Nanobody design against a DUF3293 domain-containing protein

A serine in a loop of the target, a DUF3293 domain-containing protein from Nitrosomonadales, paired its backbone with the starting nanobody's CDR3 at a site that also took in a neighbouring helix. All structures and binding effects here came from computation, and none was measured.

Target sequence: MITSPLLESYESADYHVDASPSFILKIGIHSPELESIYKTSHKHTAAFITAFNPCSQELSNQENKDRNHKLENLIESLHVDYIHGEGKCGHEDWDGEESFLIFGISEKKASEIGKEFKQNAIVWCDKDAIPQLLLLK

Starting nanobody: QVQLVESGGGLVQPGGSLRLSCAASGFTFSDYTMNWYRQVPGQGLEWVTSIYTDGSADYADSVKGRFTVSRDNPKSTVSLQMNSLKPEDTGVYYCMALKIKPRIDWHWGQGTQVTVSS

Predicted complex (target, then binder):
């Protein structure tokens, strides 16, 4: 079960997207950069997913990188476009969670991936380009 | 060095027209989708129009039939012809360049003010 402090942490986090320059997705805040990507690529969905720290249980950096390599391989097998990102607490310099922003994926498939990698939540972006938490537990 | 410089803003009466221009430099213009956004006072950024690399364009419902976007790749400019202006069109207009591949690359201009008022 997701605790209230954990939910608040996810809602306040910065979801960095490694574009040039980078931009930040924020829960509940429209992203003109994401909207423009949708229009240019003719996609209208995106999901921000990590394999780091399953069930919010801290793993070593190497274990987390190994899990993200598995996640990246899965994403590549779907033949969808994606870009690297990082989820970070929005008010401190904490270690971020290396992540992926995946374009053109269905909500159902994004949820399945998040559950496979034992995530409490993923960030779901529908056609309005307003990121939302999608709770998986 | 990448630059996007908007011009052509100003004060105009309702029903009037303005033509905005955005001059680009420092990147391969023909590879980029060019976008116009506007910042309306008290609101967030609103998408106005996009013109794609093939020259096709899409428009927000609120401006369809009144605004026309065009691009001139040899001159590295995008233009926005705004007709039948309404007070609701008041805002700072930004051009924004976006390329998806091989890497997502984007640039914002500094904006030009459009004021529609009696």
């Amino acid at each position: 079960m997701i605790t209230s402090p954990l939910l608040e942490s996810y809602e306040s986090a910065d979801y960095h997207v490694d574009a040039s320059p980078s931009f930040i997705l924020k829960i509940g805040i429209h992203s003109p950069e994401l909207e423009s990507i949708y229009k240019t690529s003719h996609k209208h969905t995106a999901a921000f997913i990590t394999a780091f720290n399953p069930c919010s249980q801290e793993l070593s950096n190497q274990e987390n990188k190994d899990r993200n390599h598995k996640l990246e391989n899965l994403i590549e097998s779907l033949h969808v476009d994606y870009i690297h990102g990082e989820g970070k607490c929005g008010h401190e310099d904490w270690d971020g969670e290396e992540s992926f922003l995946i374009f053109g994926i269905s909500e159902k498939k994004a949820s399945e991936i998040g559950k496979e990698f034992k995530q409490n939540a993923i960030v779901w972006c529908d056609k309005d380009a307003i990121p939302q938490l999608l709770l998986l537990k | 060095q990448v630059q996007l410089v908007e011009s052509g803003g100003g004060l105009v009466q309702p029903g009037g027209s303005l033509r905005l221009s955005c001059a680009a430099s420092g990147f391969t213009f023909s590879d980029y989708t060019m976008n116009w956004y506007r910042q309306v006072p008290g609101q967030g950024l609103e998408w106005v129009t996009s013109i794609y690399t093939d020259g096709s364009a899409d428009y927000a419902d609120s401006v369809k039939g009144r605004f026309t976007v065009s691009r001139d790749n040899p001159k590295s400019t995008v233009s926005l012809q705004m007709n039948s202006l309404k007070p609701e069109d008041t805002g700072v207009y930004y051009c924004m360049a976006l390329k998806i591949k091989p890497r997502i690359d984007w640039h914002w201009g500094q904006g030009t003010q459009v004021t529609v008022s009696s």

Numbering runs sequentially along each chain, without an antibody scheme. That serine was target S20, and the helix presented P32, E33, E35, S36, I37, K39, T40 and S41. Each variant was built on and compared with the parent, the best design up to that point. All mutations were in the binder.

Variant 1. With N to Q at position 35 and R to N at position 103, the binder was predicted to bind far less tightly. In the parent, CDR1 residue N35 had grazed target S36, and CDR3 residue R103 had rested against target S20. The variant could not be placed reliably on the target, and neither mutation could be blamed alone.

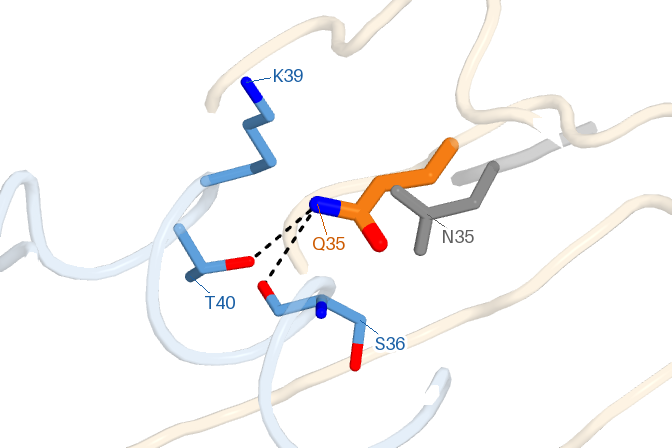
N to Q at binder position 35 near target S36, K39 and T40, with the old side chain gray, the new one orange and target residues blue. Only one of the repeated predictions is pictured each time, with dashes for its possible hydrogen bonds; the text counts only contacts that most of the models share.

Variant 2. Relative to the parent, S to A at position 50 with I to Y at position 104 seemed in the model to strongly disfavor complex formation. S50, in CDR2, had only brushed target K39, whereas I104, in CDR3, had nestled among target A19, I37, I83 and F103. No dependable complex emerged. Tyrosine may have been too large for that hydrophobic pocket, though it was not tested alone.

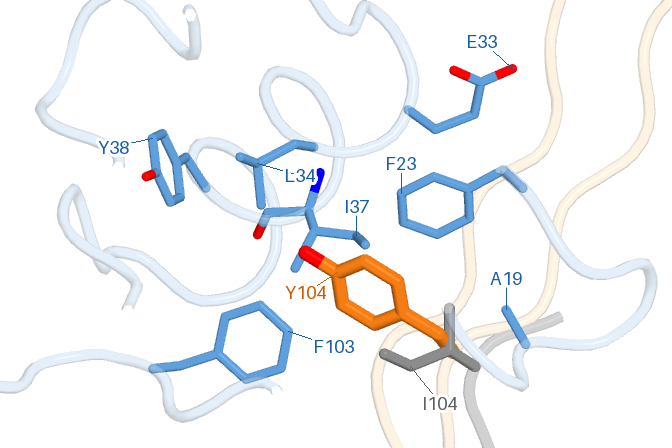
I to Y at position 104, laid onto the parent's pose among target A19, F23, I37 and F103.

Variant 3. Given L to V at position 98 and I to P at position 100, the binder was predicted to bind much worse. Both CDR3 residues had lain on the target helix, L98 against S36 and I37, and I100 against I37 and T40. The variant's placement was uncertain. Valine's shorter reach or proline's backbone constraint could have spoiled the fit.

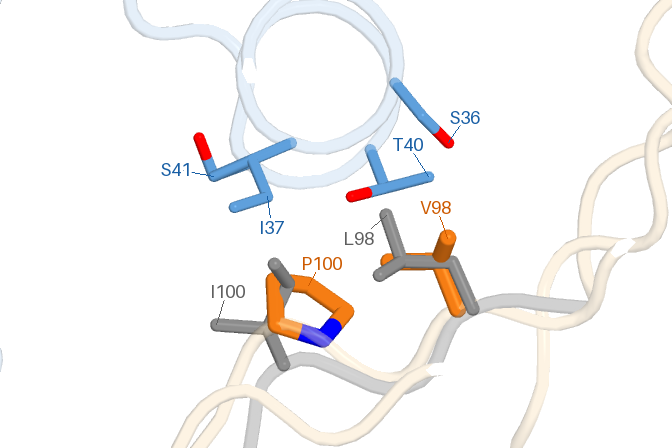
L to V at position 98 and I to P at position 100, beside target S36, I37, T40 and S41.

Variant 4. Our model estimated that Y to K at position 52 with L to W at position 98 greatly diminished binding. Y52, in CDR2, had leaned on target K39. With no trustworthy pose, the cause remained open: lysine may have been repelled by K39, or tryptophan may have crowded the helix.

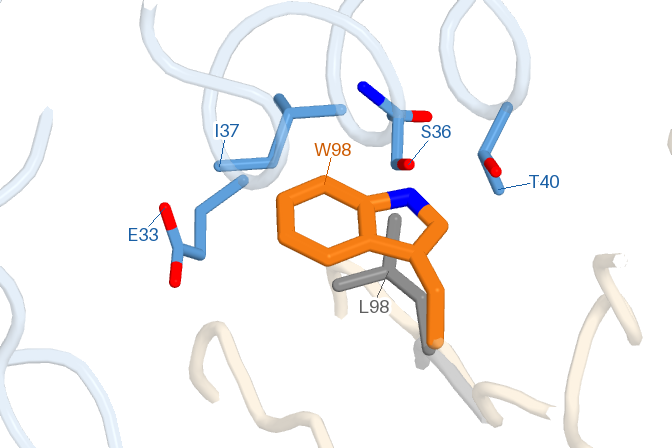
L to W at position 98, laid onto the parent's pose by target E33, S36, I37 and T40.

Variant 5. By the model's reckoning, the variant with Y to A at position 52 and L to Y at position 98 was a far weaker binder than the parent. Its position on the target was unresolved. Alanine removed the ring that had met target K39, while tyrosine added bulk where leucine had fitted the helix; either could have mattered.

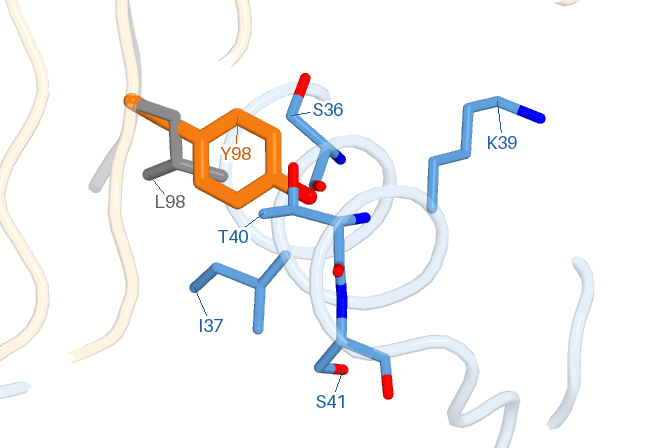
L to Y at position 98, laid onto the parent's pose by target S36, I37 and T40.

Variant 6. With L to A at position 98 and R to K at position 103, the binder was expected to bind much less tightly, and no convincing complex formed in the model. Lysine kept the charge near target S20, but alanine gave up most of the side chain covering target S36 and I37. Both smaller and larger replacements for L98 had now fared badly, always alongside another mutation.

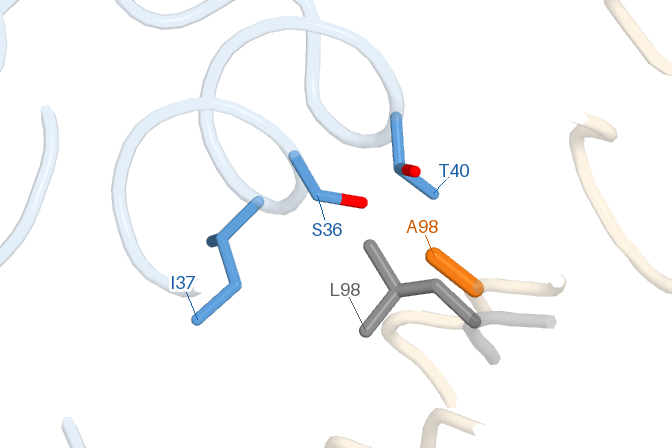
L to A at position 98, opposite target S36, I37 and T40.

Variant 7. Relative to the parent, I to T at position 104 was computed to disfavor complex formation. Threonine kept the backbone hydrogen bond with target S20 and still touched target A19, I37 and I83, but no longer reached F103. Binder R103 gained a hydrogen bond to S20, which evidently did not compensate. The pocket appeared to need isoleucine's size and nonpolar surface.

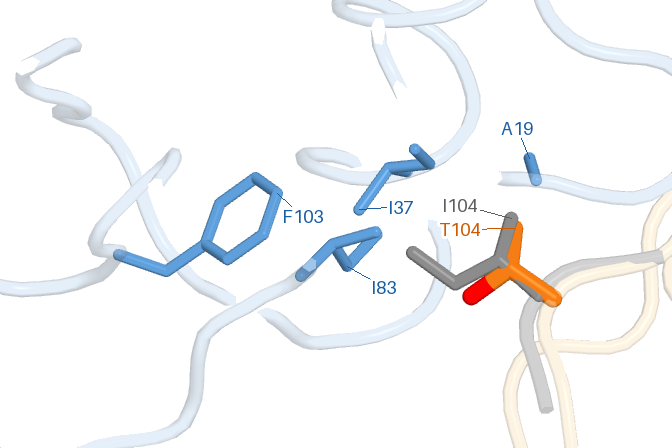
I to T at position 104, among target A19, I37, I83 and F103.

Variant 8. Given Q in place of T at position 33, the binder was expected to bind far worse. T33, in CDR1, had hydrogen-bonded to target T40, and the variant had no well-defined pose. Glutamine can also form hydrogen bonds, so its greater length may have been the difficulty.

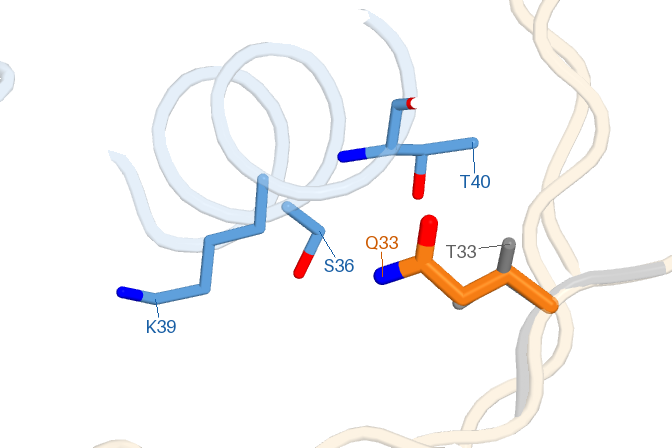
T to Q at position 33, laid onto the parent's pose near target S36, K39 and T40.

Variant 9. Our model estimated that D to Y at position 105 boosted binding. This CDR3 aspartate had scarcely met target S20, whereas tyrosine packed against it. Binder R103 also gained a salt bridge with target D18 and a hydrogen bond to S20. Removing a nearby negative charge may have freed the arginine to engage D18. This variant became the parent.

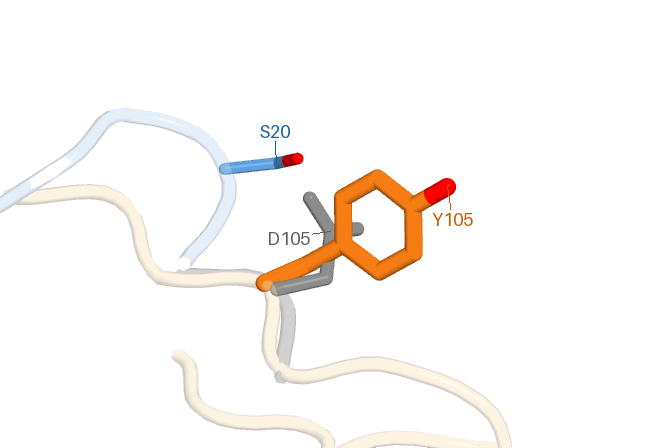
D to Y at position 105, beside target S20.

Variant 10. By the model's reckoning, the variant with K to S at position 101 and I to G at position 104 was a much weaker binder than the parent. It could not be positioned with any certainty. Serine could not maintain the salt bridge between CDR3 residue K101 and target D81, and glycine left no side chain for the hydrophobic pocket. Their separate costs were unknown.

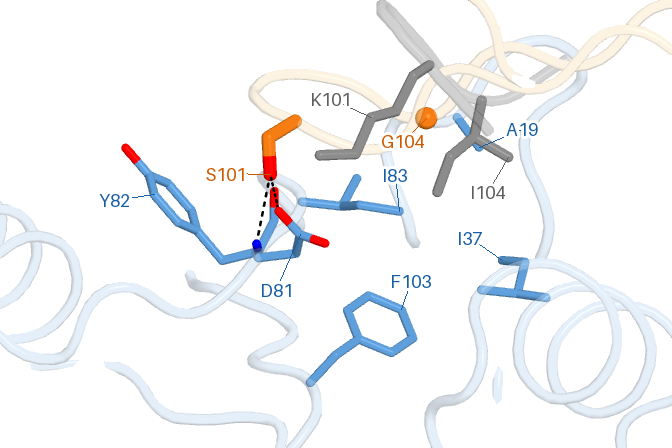
K to S at position 101 and I to G at position 104, near target A19, I37, D81, I83 and F103.

Variant 11. With I to L at position 100 and Y to T at position 105, the binder was predicted to bind more tightly. Leucine lay against target I37, T40 and S41, as isoleucine had in the parent, and threonine kept the contact with target S20. These unchanged contacts did not explain the gain, though they suggested that position 105 needed no aromatic ring. Both mutations were carried forward.

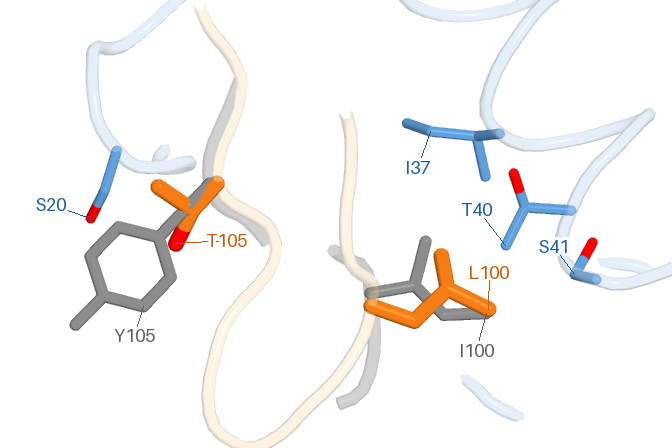
I to L at position 100 and Y to T at position 105, with target S20, I37, T40 and S41.

Variant 12. Relative to the parent, N to M at position 35 with W to Y at position 106 seemed in the model to favor complex formation. Methionine packed against target S36, which asparagine had only skimmed. In CDR3, tyrosine preserved tryptophan's backbone pairing with target S20, its hydrogen bond to the P21 backbone and its packing against P21, F23 and E33. It added packing against S20 and a hydrogen bond to S22. Elsewhere, binder T33 lost its hydrogen bond to target T40, binder Y52 left K39, and binder M96 left E33. The new contacts may have outweighed these losses, but neither mutation was isolated. Both entered the parent.

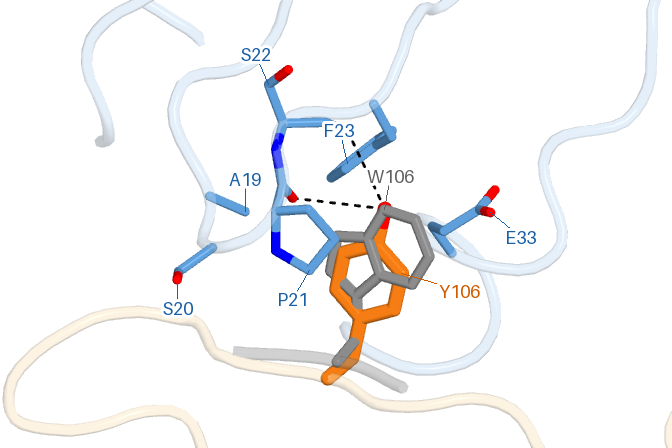
W to Y at position 106, near target S20, P21, S22, F23 and E33.

Variant 13. Given R to K at position 103, the binder was predicted to bind about as well as before. Lysine kept the salt bridge with target D18 and the contact with S20, and also lay against D18 and A19. Either positive side chain seemed adequate, which pointed toward position 98 as the problem in variant 6, although that parent differed. Arginine was retained.

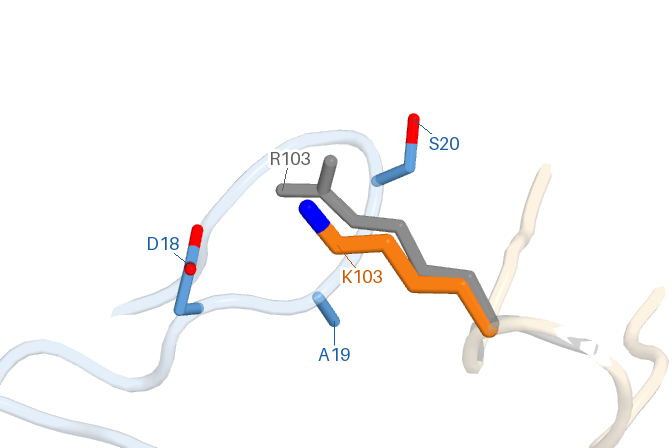
R to K at position 103, beside target D18, A19 and S20.

Variant 14. Our model estimated that Y to Q at position 52 sharply diminished binding. In this parent, tyrosine packed against target H42; glutamine hydrogen-bonded to it instead. Binder Y37 also lost its hydrogen bond to target E35, and binder R103 its packing against S20. A polar contact seemed a poor substitute for the ring, consistent with variants 4 and 5.

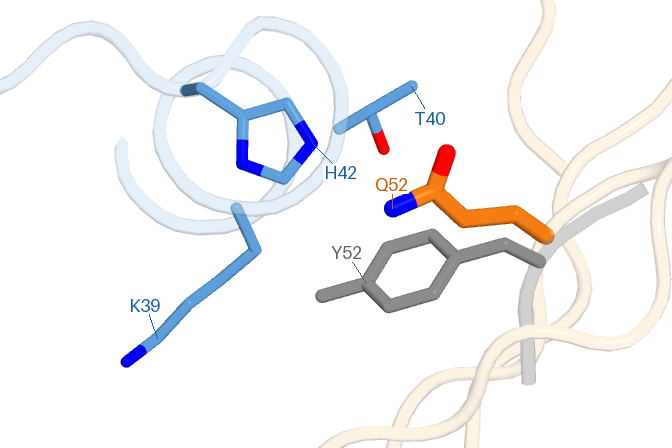
Y to Q at position 52, near target K39, T40 and H42.

Variant 15. By the model's reckoning, the variant with T to W at position 33 was a far weaker binder than the parent, and its pose was unreliable. Threonine had sat against target T40. Together with the glutamine result, this suggested little room for a larger side chain.

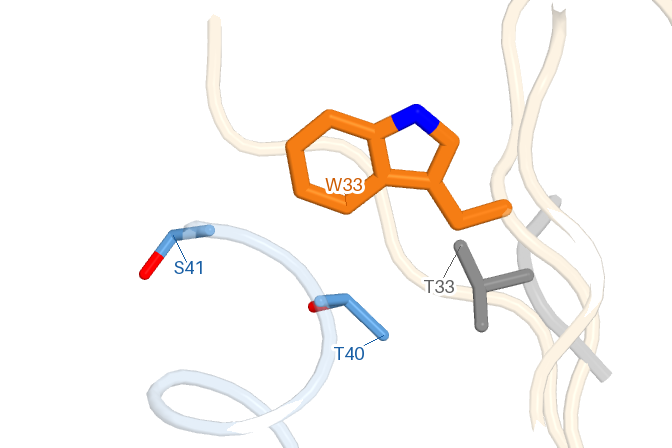
T to W at position 33, beside target T40 and S41.

The best design was variant 12, which differed from the start by M35, L100, T105 and Y106. It was predicted to bind far better than the start, with a confidently modelled interface.

Final nanobody: QVQLVESGGGLVQPGGSLRLSCAASGFTFSDYTMMWYRQVPGQGLEWVTSIYTDGSADYADSVKGRFTVSRDNPKSTVSLQMNSLKPEDTGVYYCMALKLKPRITYHWGQGTQVTVSS

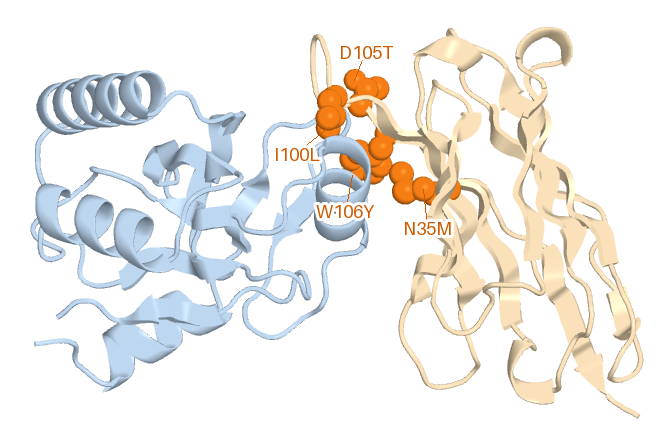
The final complex, with the target pale blue, the binder pale orange and side chains that differ from the start as orange spheres.

The predictions favored a CDR3 that paired its backbone with target S20 through binder positions 104 and 106. Isoleucine at 104 filled the pocket of target A19, I37, I83 and F103, while an aromatic residue at 106 covered target P21, F23 and E33. A positive side chain at 103 met target D18, and neutral residues at 105 did better than aspartate.

Along the target helix, the predictions favored leucines at binder positions 98 and 100 and methionine at 35, though each was only varied alongside another mutation. They also favored a small threonine at 33 against target T40, and tyrosine at 52 beside target H42. Binder framework residues Y37, L45, W47 and W108 met target P32, E35, S36 and K39 and were never varied. The changes to avoid were a smaller or more polar residue at 104, a larger one at 33 and loss of the ring at 52, and, less certainly, extra bulk at 104, a size change at 98 or proline at 100.